A patch made mostly of small and aliphatic side chains is an awkward thing to recognize, because one greasy surface is chemically much like another. That is the problem at this site on a stress-response A/B barrel domain-containing protein from Actinomycetes, and the binder facing it is a nanobody. None of these binders has been made or assayed; structures and outcomes alike are computed.

Target sequence: MFNHVGHLTLALGTTDDQVEAILSGLLALPGQIHGLVEAEVVRDAGLTDGNATLRFHMRFDSEEAWRVYGKHPAHVAVVTEHIAPVLGSKAFVQYDDAAVRRGFATTPE

Starting nanobody: EVQLLESGGGEVQPGGSLRLSCAASGFSVSDSSMSWYRQAPGKQREWVSVIQADGEIYYAESVKGRFTISRDNAKNTLYLQMSSLRAEDTAVYYCARRNVPGDGAKHVSWGQGTLVTVKP

Structure prediction before any mutation:
Amino acid sequence: MFNHVGHLTLALGTTDDQVEAILSGLLALPGQIHGLVEAEVVRDAGLTDGNATLRFHMRFDSEEAWRVYGKHPAHVAVVTEHIAPVLGSKAFVQYDDAAVRRGFATTPE
Amino acid sequence: EVQLLESGGGEVQPGGSLRLSCAASGFSVSDSSMSWYRQAPGKQREWVSVIQADGEIYYAESVKGRFTISRDNAKNTLYLQMSSLRAEDTAVYYCARRNVPGDGAKHVSWGQGTLVTVKP
């Protein structure tokens, strides 16, 4: 699977309704965009000053599907109508599942 | 310290054009998400356009095709070219730097605004 993960920091004065519109808009995209398999969203817990406002994780059946997603009208509508009006900054990571490295807790007591 | 100074507002006939400027100091416009907002009398401030640090540009639907945002990094200045102006475009226009991660600021930096009046 191919992955596109983003952290969005929204501008001061963004309302809860505006955040919810972003989350809901992103969650609706797998039903509308071929090759987009899964969307996962979460609000930051607010535990540390300077954290992003929300995180999304979009999973695709291929890198090509991710490239098509970037220009897809349904995705562009979410960006233009809900994200761009309130976005302060963004940080993205793209990767294939094969690039993931894992460390595990060892040894019980 | 961050400062934003808008200019270029004035009175214009319907269908006319204006170019707004925003001179920035205390930061680089090329490293920030820079926006225009507007506030009409009795209404909430609304977003108009953004140019992001990576150069991506977006417009509110109400101004798309009529307004053009740009920046001159050498002059550290943000612009809004407005054309096909309508009465409903009458507002005070504000230049804004949106929050960036890691600068410690949770506030948007605002200018004082420049008034645009489109005659009825």
């Amino acid at each position: 699977m191919f992955n596109h993960v983003g952290h969005l920091t929204l501008a001061l004065g963004t309302t809860d309704d505006q955040v919810e519109a972003i989350l809901s808009g992103l969650l609706a995209l797998p039903g509308q965009i071929h090759g987009l398999v899964e969307a996962e969203v979460v609000r930051d817990a607010g535990l540390t000053d300077g954290n992003a406002t929300l995180r999304f994780h979009m999973r695709f059946d291929s890198e090509e599907a991710w490239r098509v997603y970037g220009k897809h009208p349904a995705h562009v509508a979410v960006v233009t109508e809900h994200i761009a009006p309130v976005l302060g900054s963004k940080a993205f990571v793209q990767y294939d599942d094969a690039a993931v490295r894992r460390g595990f807790a060892t040894t019980p007591e | 310290e961050v400062q934003l100074l808008e200019s270029g507002g004035g009175e214009v006939q319907p269908g006319g054009s204006l170019r707004l400027s925003c001179a920035a100091s205390g930061f680089s416009v090329s490293d920030s998400s820079m926006s225009w907002y507007r506030q009409a009398p009795g209404k909430q401030r609304e977003w108009v356009s953004v140019i992001q640090a990576d150069g991506e540009i977006y417009y509110a639907e109400s101004v798309k095709g009529r307004f053009t945002i740009s920046r001159d990094n050498a002059k550290n200045t943000l612009y809004l070219q407005m054309s096909s102006l309508r009465a409903e475009d009458t507002a005070v226009y504000y230049c804004a730097r949106r929050n960036v991660p890691g600068d410690g600021a949770k506030h948007v930096s605002w200018g004082q605004g420049t008034l645009v009046t489109v005659k009825p």

Numbering runs sequentially along each chain and follows no antibody scheme. Each mutant is built on and compared with the template, meaning the best design so far. The first template is the starting nanobody, which has no reliably modelled binding mode.

## Mutant 1: S33A

The mutation being evaluated is S33A in CDR1, and the result is predicted to bind more tightly than the template. The complex now takes a defined shape, with A33 grazing target L87 and G88. Removing a hydroxyl may suit this nonpolar spot, though such light contact hardly explains the gain. S33A goes into the template.

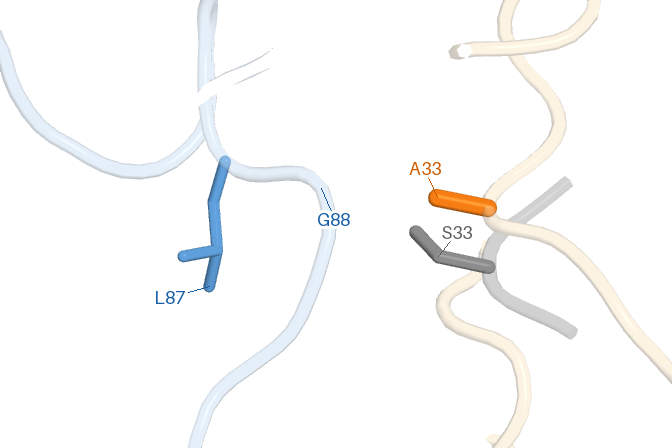
S33A beside target L87 and G88, with the old side chain in gray, the new one in orange and target residues in blue. These views use one predicted model apiece and draw its polar contacts as dashes; the description keeps to bonds found in a majority of the models.

## Mutant 2: Y59L

With Y59L in CDR2, binding is expected to stay about level with the template. Tyrosine and leucine both only brush target T80, which suggests that the ring contributes little. Elsewhere, the salt bridge from binder D54 to target K90 is lost, without an evident net cost. The template keeps Y59.

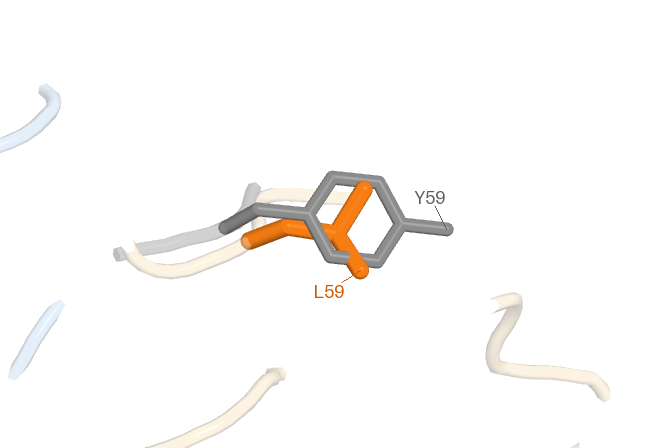
Y59L, with no target residue near enough to be drawn.

## Mutant 3: N99F

Bottom line on N99F in CDR3: much poorer predicted binding. N99 makes a main-chain hydrogen bond to the backbone of target L12, whereas the mutant cannot be placed reliably. Phenylalanine has the same backbone groups, so its ring may crowd the site or reshape the loop that presents them.

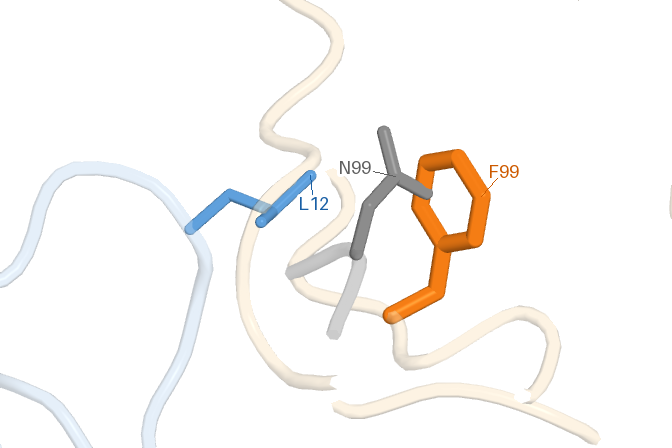
N99F laid onto the template's pose, next to target L12.

## Mutant 4: R98S

Here the mutation is R98S in CDR3, and it gives a looser binder than the template in the prediction. R98 lies against target A11, P85 and V86 and hydrogen-bonds to the backbone of target A84, P85 and L87. With serine, no convincing complex emerges, probably because it is too short for either job.

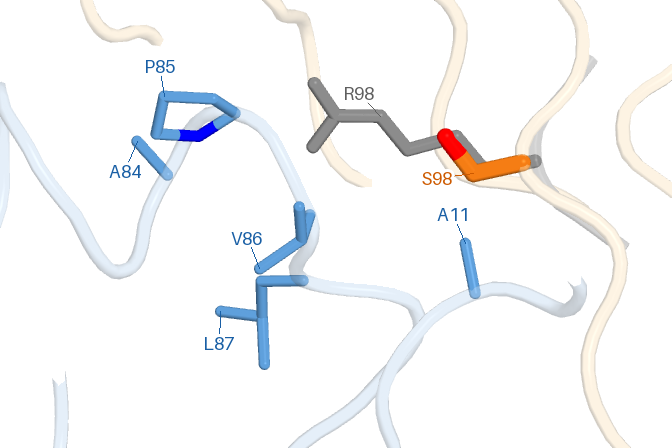
R98S with target A11, A84, P85, V86 and L87.

## Mutant 5: V50I

Once V50I is made in CDR2, binding is expected to fall sharply. V50 rests on target A84, and the isoleucine version has no dependable pose. The difference is a single methylene, which suggests that there is very little spare room here.

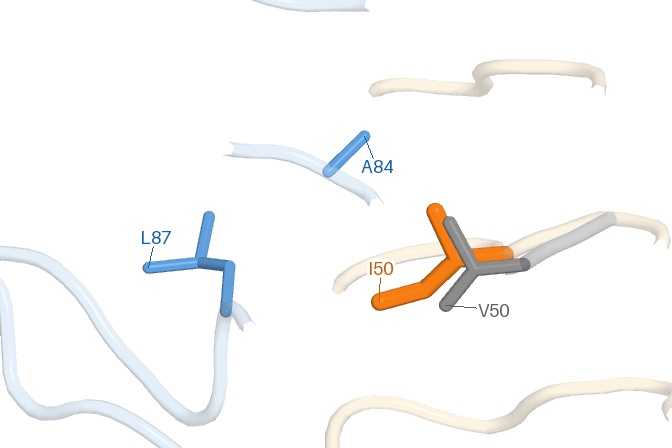
V50I near target A84 and L87.

## Mutant 6: R98W

The verdict on R98W: far weaker modelled binding. No trustworthy arrangement replaces arginine's contacts with target A11 and the A84 to L87 loop. Bulk alone seems insufficient, as a rigid indole cannot reproduce the way a guanidinium group donates hydrogen bonds to backbone carbonyls.

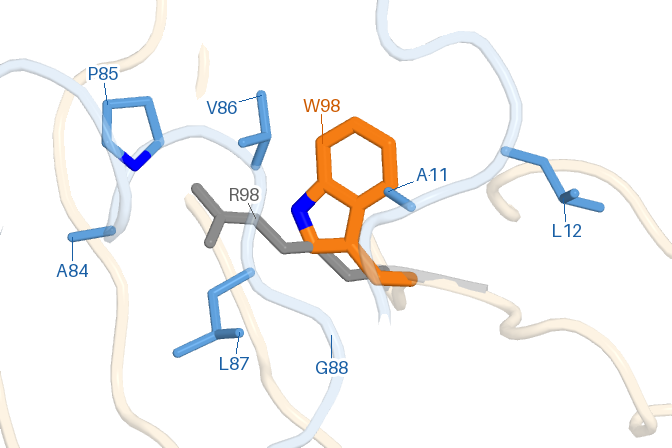
R98W with target A11, L12 and the stretch from A84 to G88.

## Mutant 7: P101V

Next under evaluation is P101V in CDR3, predicted to bind much more loosely than the template. P101 sits against target L12, while the valine mutant has no well-defined placement. Valine is similar in size and also nonpolar, so the loss may reflect proline's ring shape or its restraint on the backbone.

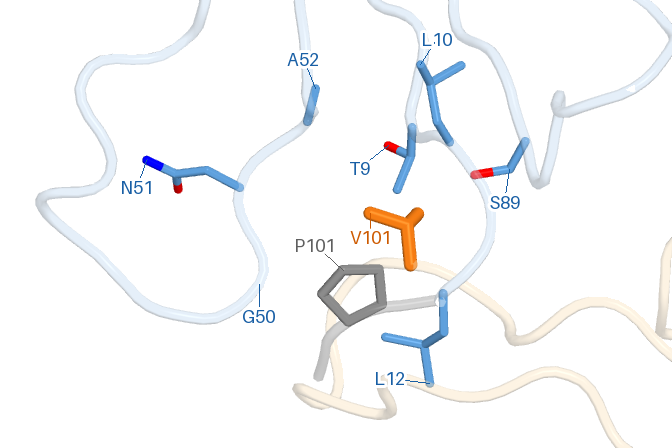
P101V laid onto the template's pose, among target residues including T9, L10, L12 and G50.

## Mutant 8: P101I

With P101I, affinity is expected to drop steeply. Proline's contact with target L12 again gives way to an uncertain pose. Extra hydrocarbon apparently does not make up for the missing ring.

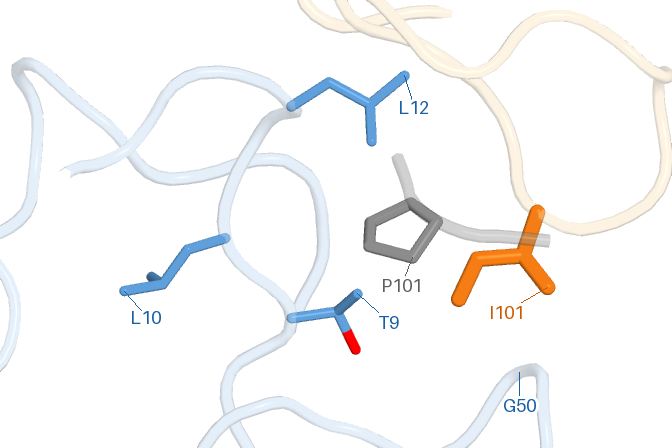
P101I overlaid on the template's pose, with target T9, L10, L12 and G50.

## Mutant 9: E56A

Bottom line on E56A in CDR2: improved predicted binding. E56 forms a salt bridge with target K90, which alanine scarcely reaches, so the contacts do not explain the gain. One possibility is that, with binder D54 also pairing with that lysine, another carboxylate costs more in desolvation and repulsion than it returns. E56A joins S33A in the template.

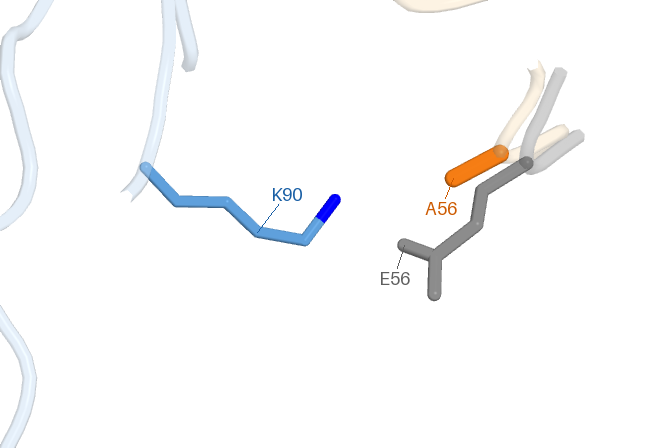
E56A beside target K90.

## Mutant 10: D54E

The change in question is D54E in CDR2, and the resulting nanobody is computed to bind more loosely than the template. Both acids form a salt bridge with target K90, so the contact itself does not distinguish them. The longer glutamate may give up more flexibility to make the same pairing. D54 stays.

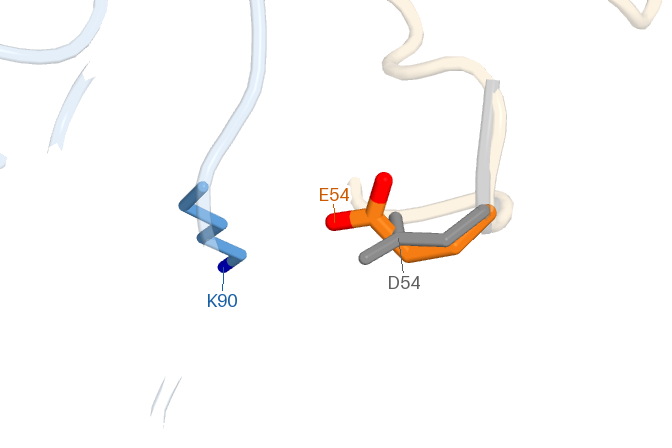
D54E beside target K90.

## Mutant 11: R98I

Once R98I is introduced, binding is expected to decrease. Isoleucine keeps contact with target A11 and adds G88, but loses arginine's packing on target P85 and V86 and its hydrogen bonds to the loop backbone. An aliphatic side chain seems able to do only part of arginine's work.

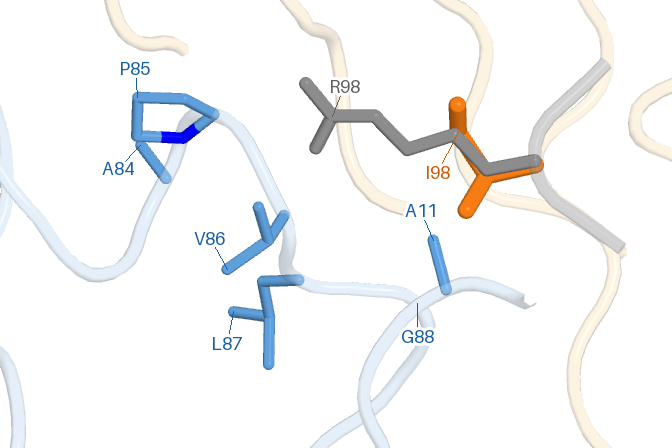
R98I with target A11 and residues A84 to G88.

## Mutant 12: Q52Y

The short answer on Q52Y in CDR2: much worse predicted affinity. Q52 leans on target L87 and hydrogen-bonds to its backbone, whereas the tyrosine mutant finds no credible binding mode. The ring may be too large or rigid for this space.

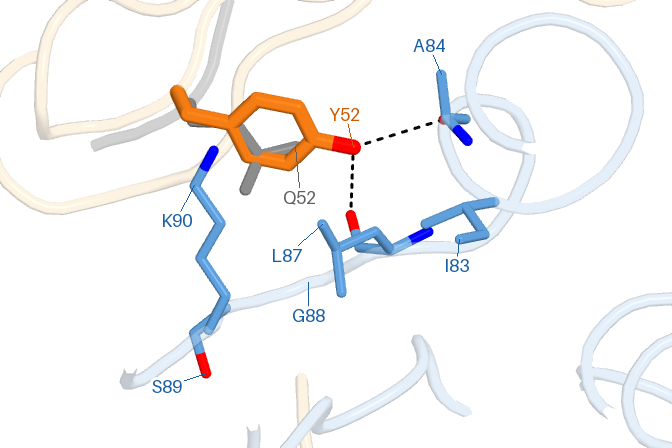
Q52Y with target I83, A84, L87, G88, S89 and K90.

## Mutant 13: P101L

This time the mutation is P101L, modelled as a far looser binder than the template. Where proline meets target L12, leucine leaves the complex unresolved. Unlike valine and isoleucine, it is not beta-branched, so that branching cannot be the whole problem.

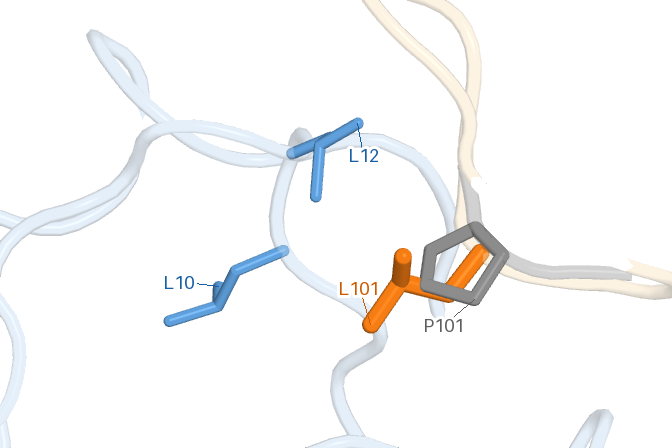
P101L near target L10 and L12.

## Mutant 14: P101S

With P101S in place, binding is expected to weaken greatly. Serine also yields no reliable pose to replace the one with proline on target L12. Since a small polar residue fares like the hydrophobic ones, the likeliest common cause is loss of the ring that shapes CDR3.

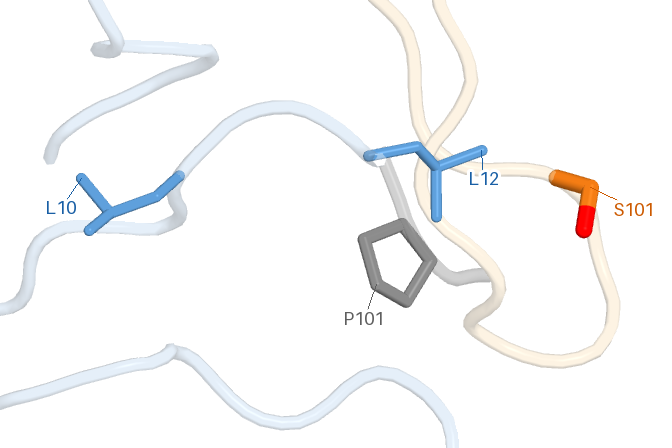
P101S laid onto the template's pose, near target L10 and L12.

## Mutant 15: Y58M

Bottom line on Y58M in CDR2: far poorer computed binding. Y58 covers target V79 and A84, and with methionine the nanobody's placement becomes doubtful. A flat, rigid ring plausibly spans these residues better than a flexible chain can.

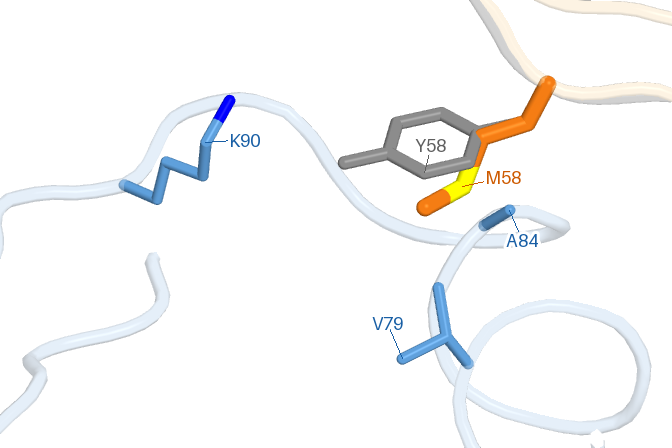
Y58M overlaid on the template's pose, with target V79, A84 and K90.

## Mutant 16: R98Y

Under evaluation is R98Y, and its predicted hold on the target is much looser than the template's. Arginine's packing and hydrogen bonds along the target's A84 to L87 loop give way to no settled complex. Both aromatics cost more than serine or isoleucine, perhaps because they add crowding to the lost bonds.

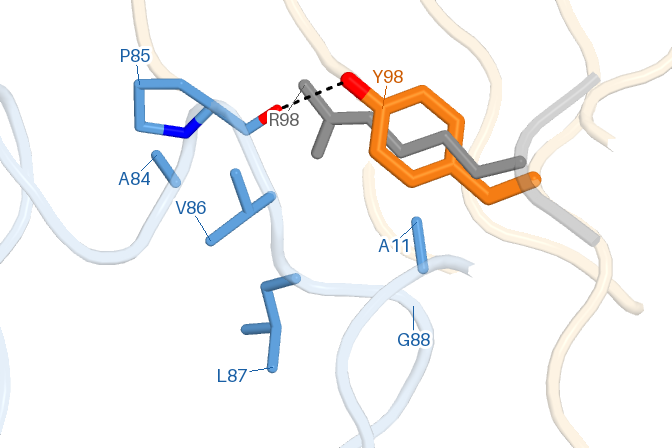
R98Y with target A11 and the segment from A84 to G88.

## Mutant 17: Q52L

Once Q52L is made, binding is expected to increase greatly. Leucine gives up glutamine's hydrogen bond to the backbone of target L87, but still packs against that residue and now also against target K90. Lysine has a long hydrocarbon stem, and leucine probably fits this nonpolar surface without glutamine's desolvation cost or tyrosine's bulk. Q52L is carried forward.

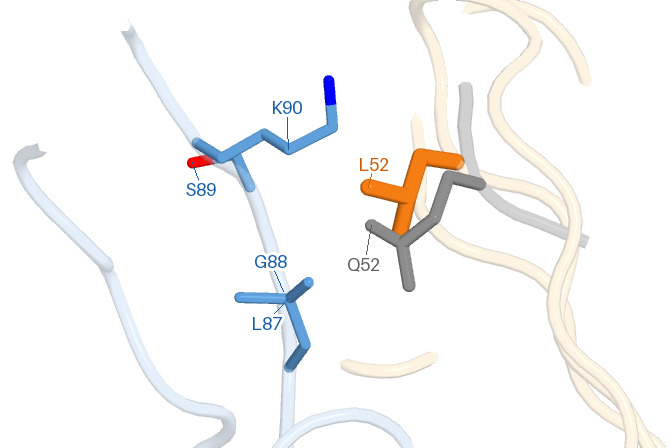
Q52L with target L87, G88, S89 and K90.

## Mutant 18: V108N

The verdict on V108N in CDR3: stronger predicted binding. Valine only skims target L12, while asparagine hydrogen-bonds to its backbone. The gain likely comes from turning a marginal contact into a directional one, and V108N enters the template.

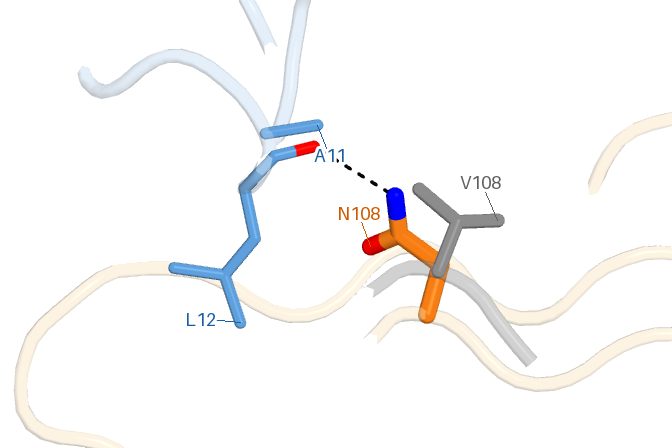
V108N beside target A11 and L12.

## What the target wants

The best design overall carries S33A, Q52L, E56A and V108N. It has a confidently modelled interface and is predicted to bind far better than the starting nanobody.

Final sequence: EVQLLESGGGEVQPGGSLRLSCAASGFSVSDSAMSWYRQAPGKQREWVSVILADGAIYYAESVKGRFTISRDNAKNTLYLQMSSLRAEDTAVYYCARRNVPGDGAKHNSWGQGTLVTVKP

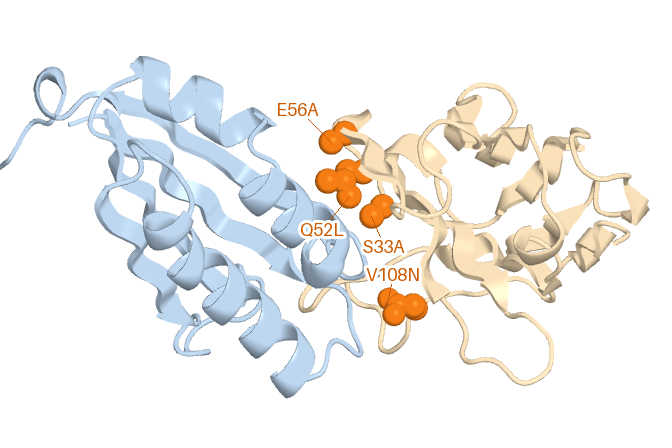
The whole final complex, with the target in pale blue, the binder in pale orange and the side chains that differ from the start as orange spheres.

The predictions favor a binder that hydrogen-bonds to the target's loop backbones and surrounds those bonds with closely fitted packing. In CDR3, that means arginine at 98 for the target's A84 to L87 loop, with asparagine at 99 and 108 and proline at 101 around target L12. Binder Y37 also bonds to the backbone of target P85, binder W47 rests on target A84 and P85, and binder V100 meets target T9, although no mutant tests these positions.

In CDR1 and CDR2, the predictions prefer a small alanine at 33, valine at 50, leucine at 52 and the tyrosine ring at 58, while position 59 accepts leucine as well as tyrosine. Near target K90, they favor the short acid aspartate at binder position 54 and alanine over glutamate at 56.

They argue against replacing binder R98 or P101, putting aromatics at 52 or 99, and lengthening 50 or 54 by even one carbon. A polar contact is not automatically worth keeping, either: Q52L and E56A each remove one, and both improve predicted binding.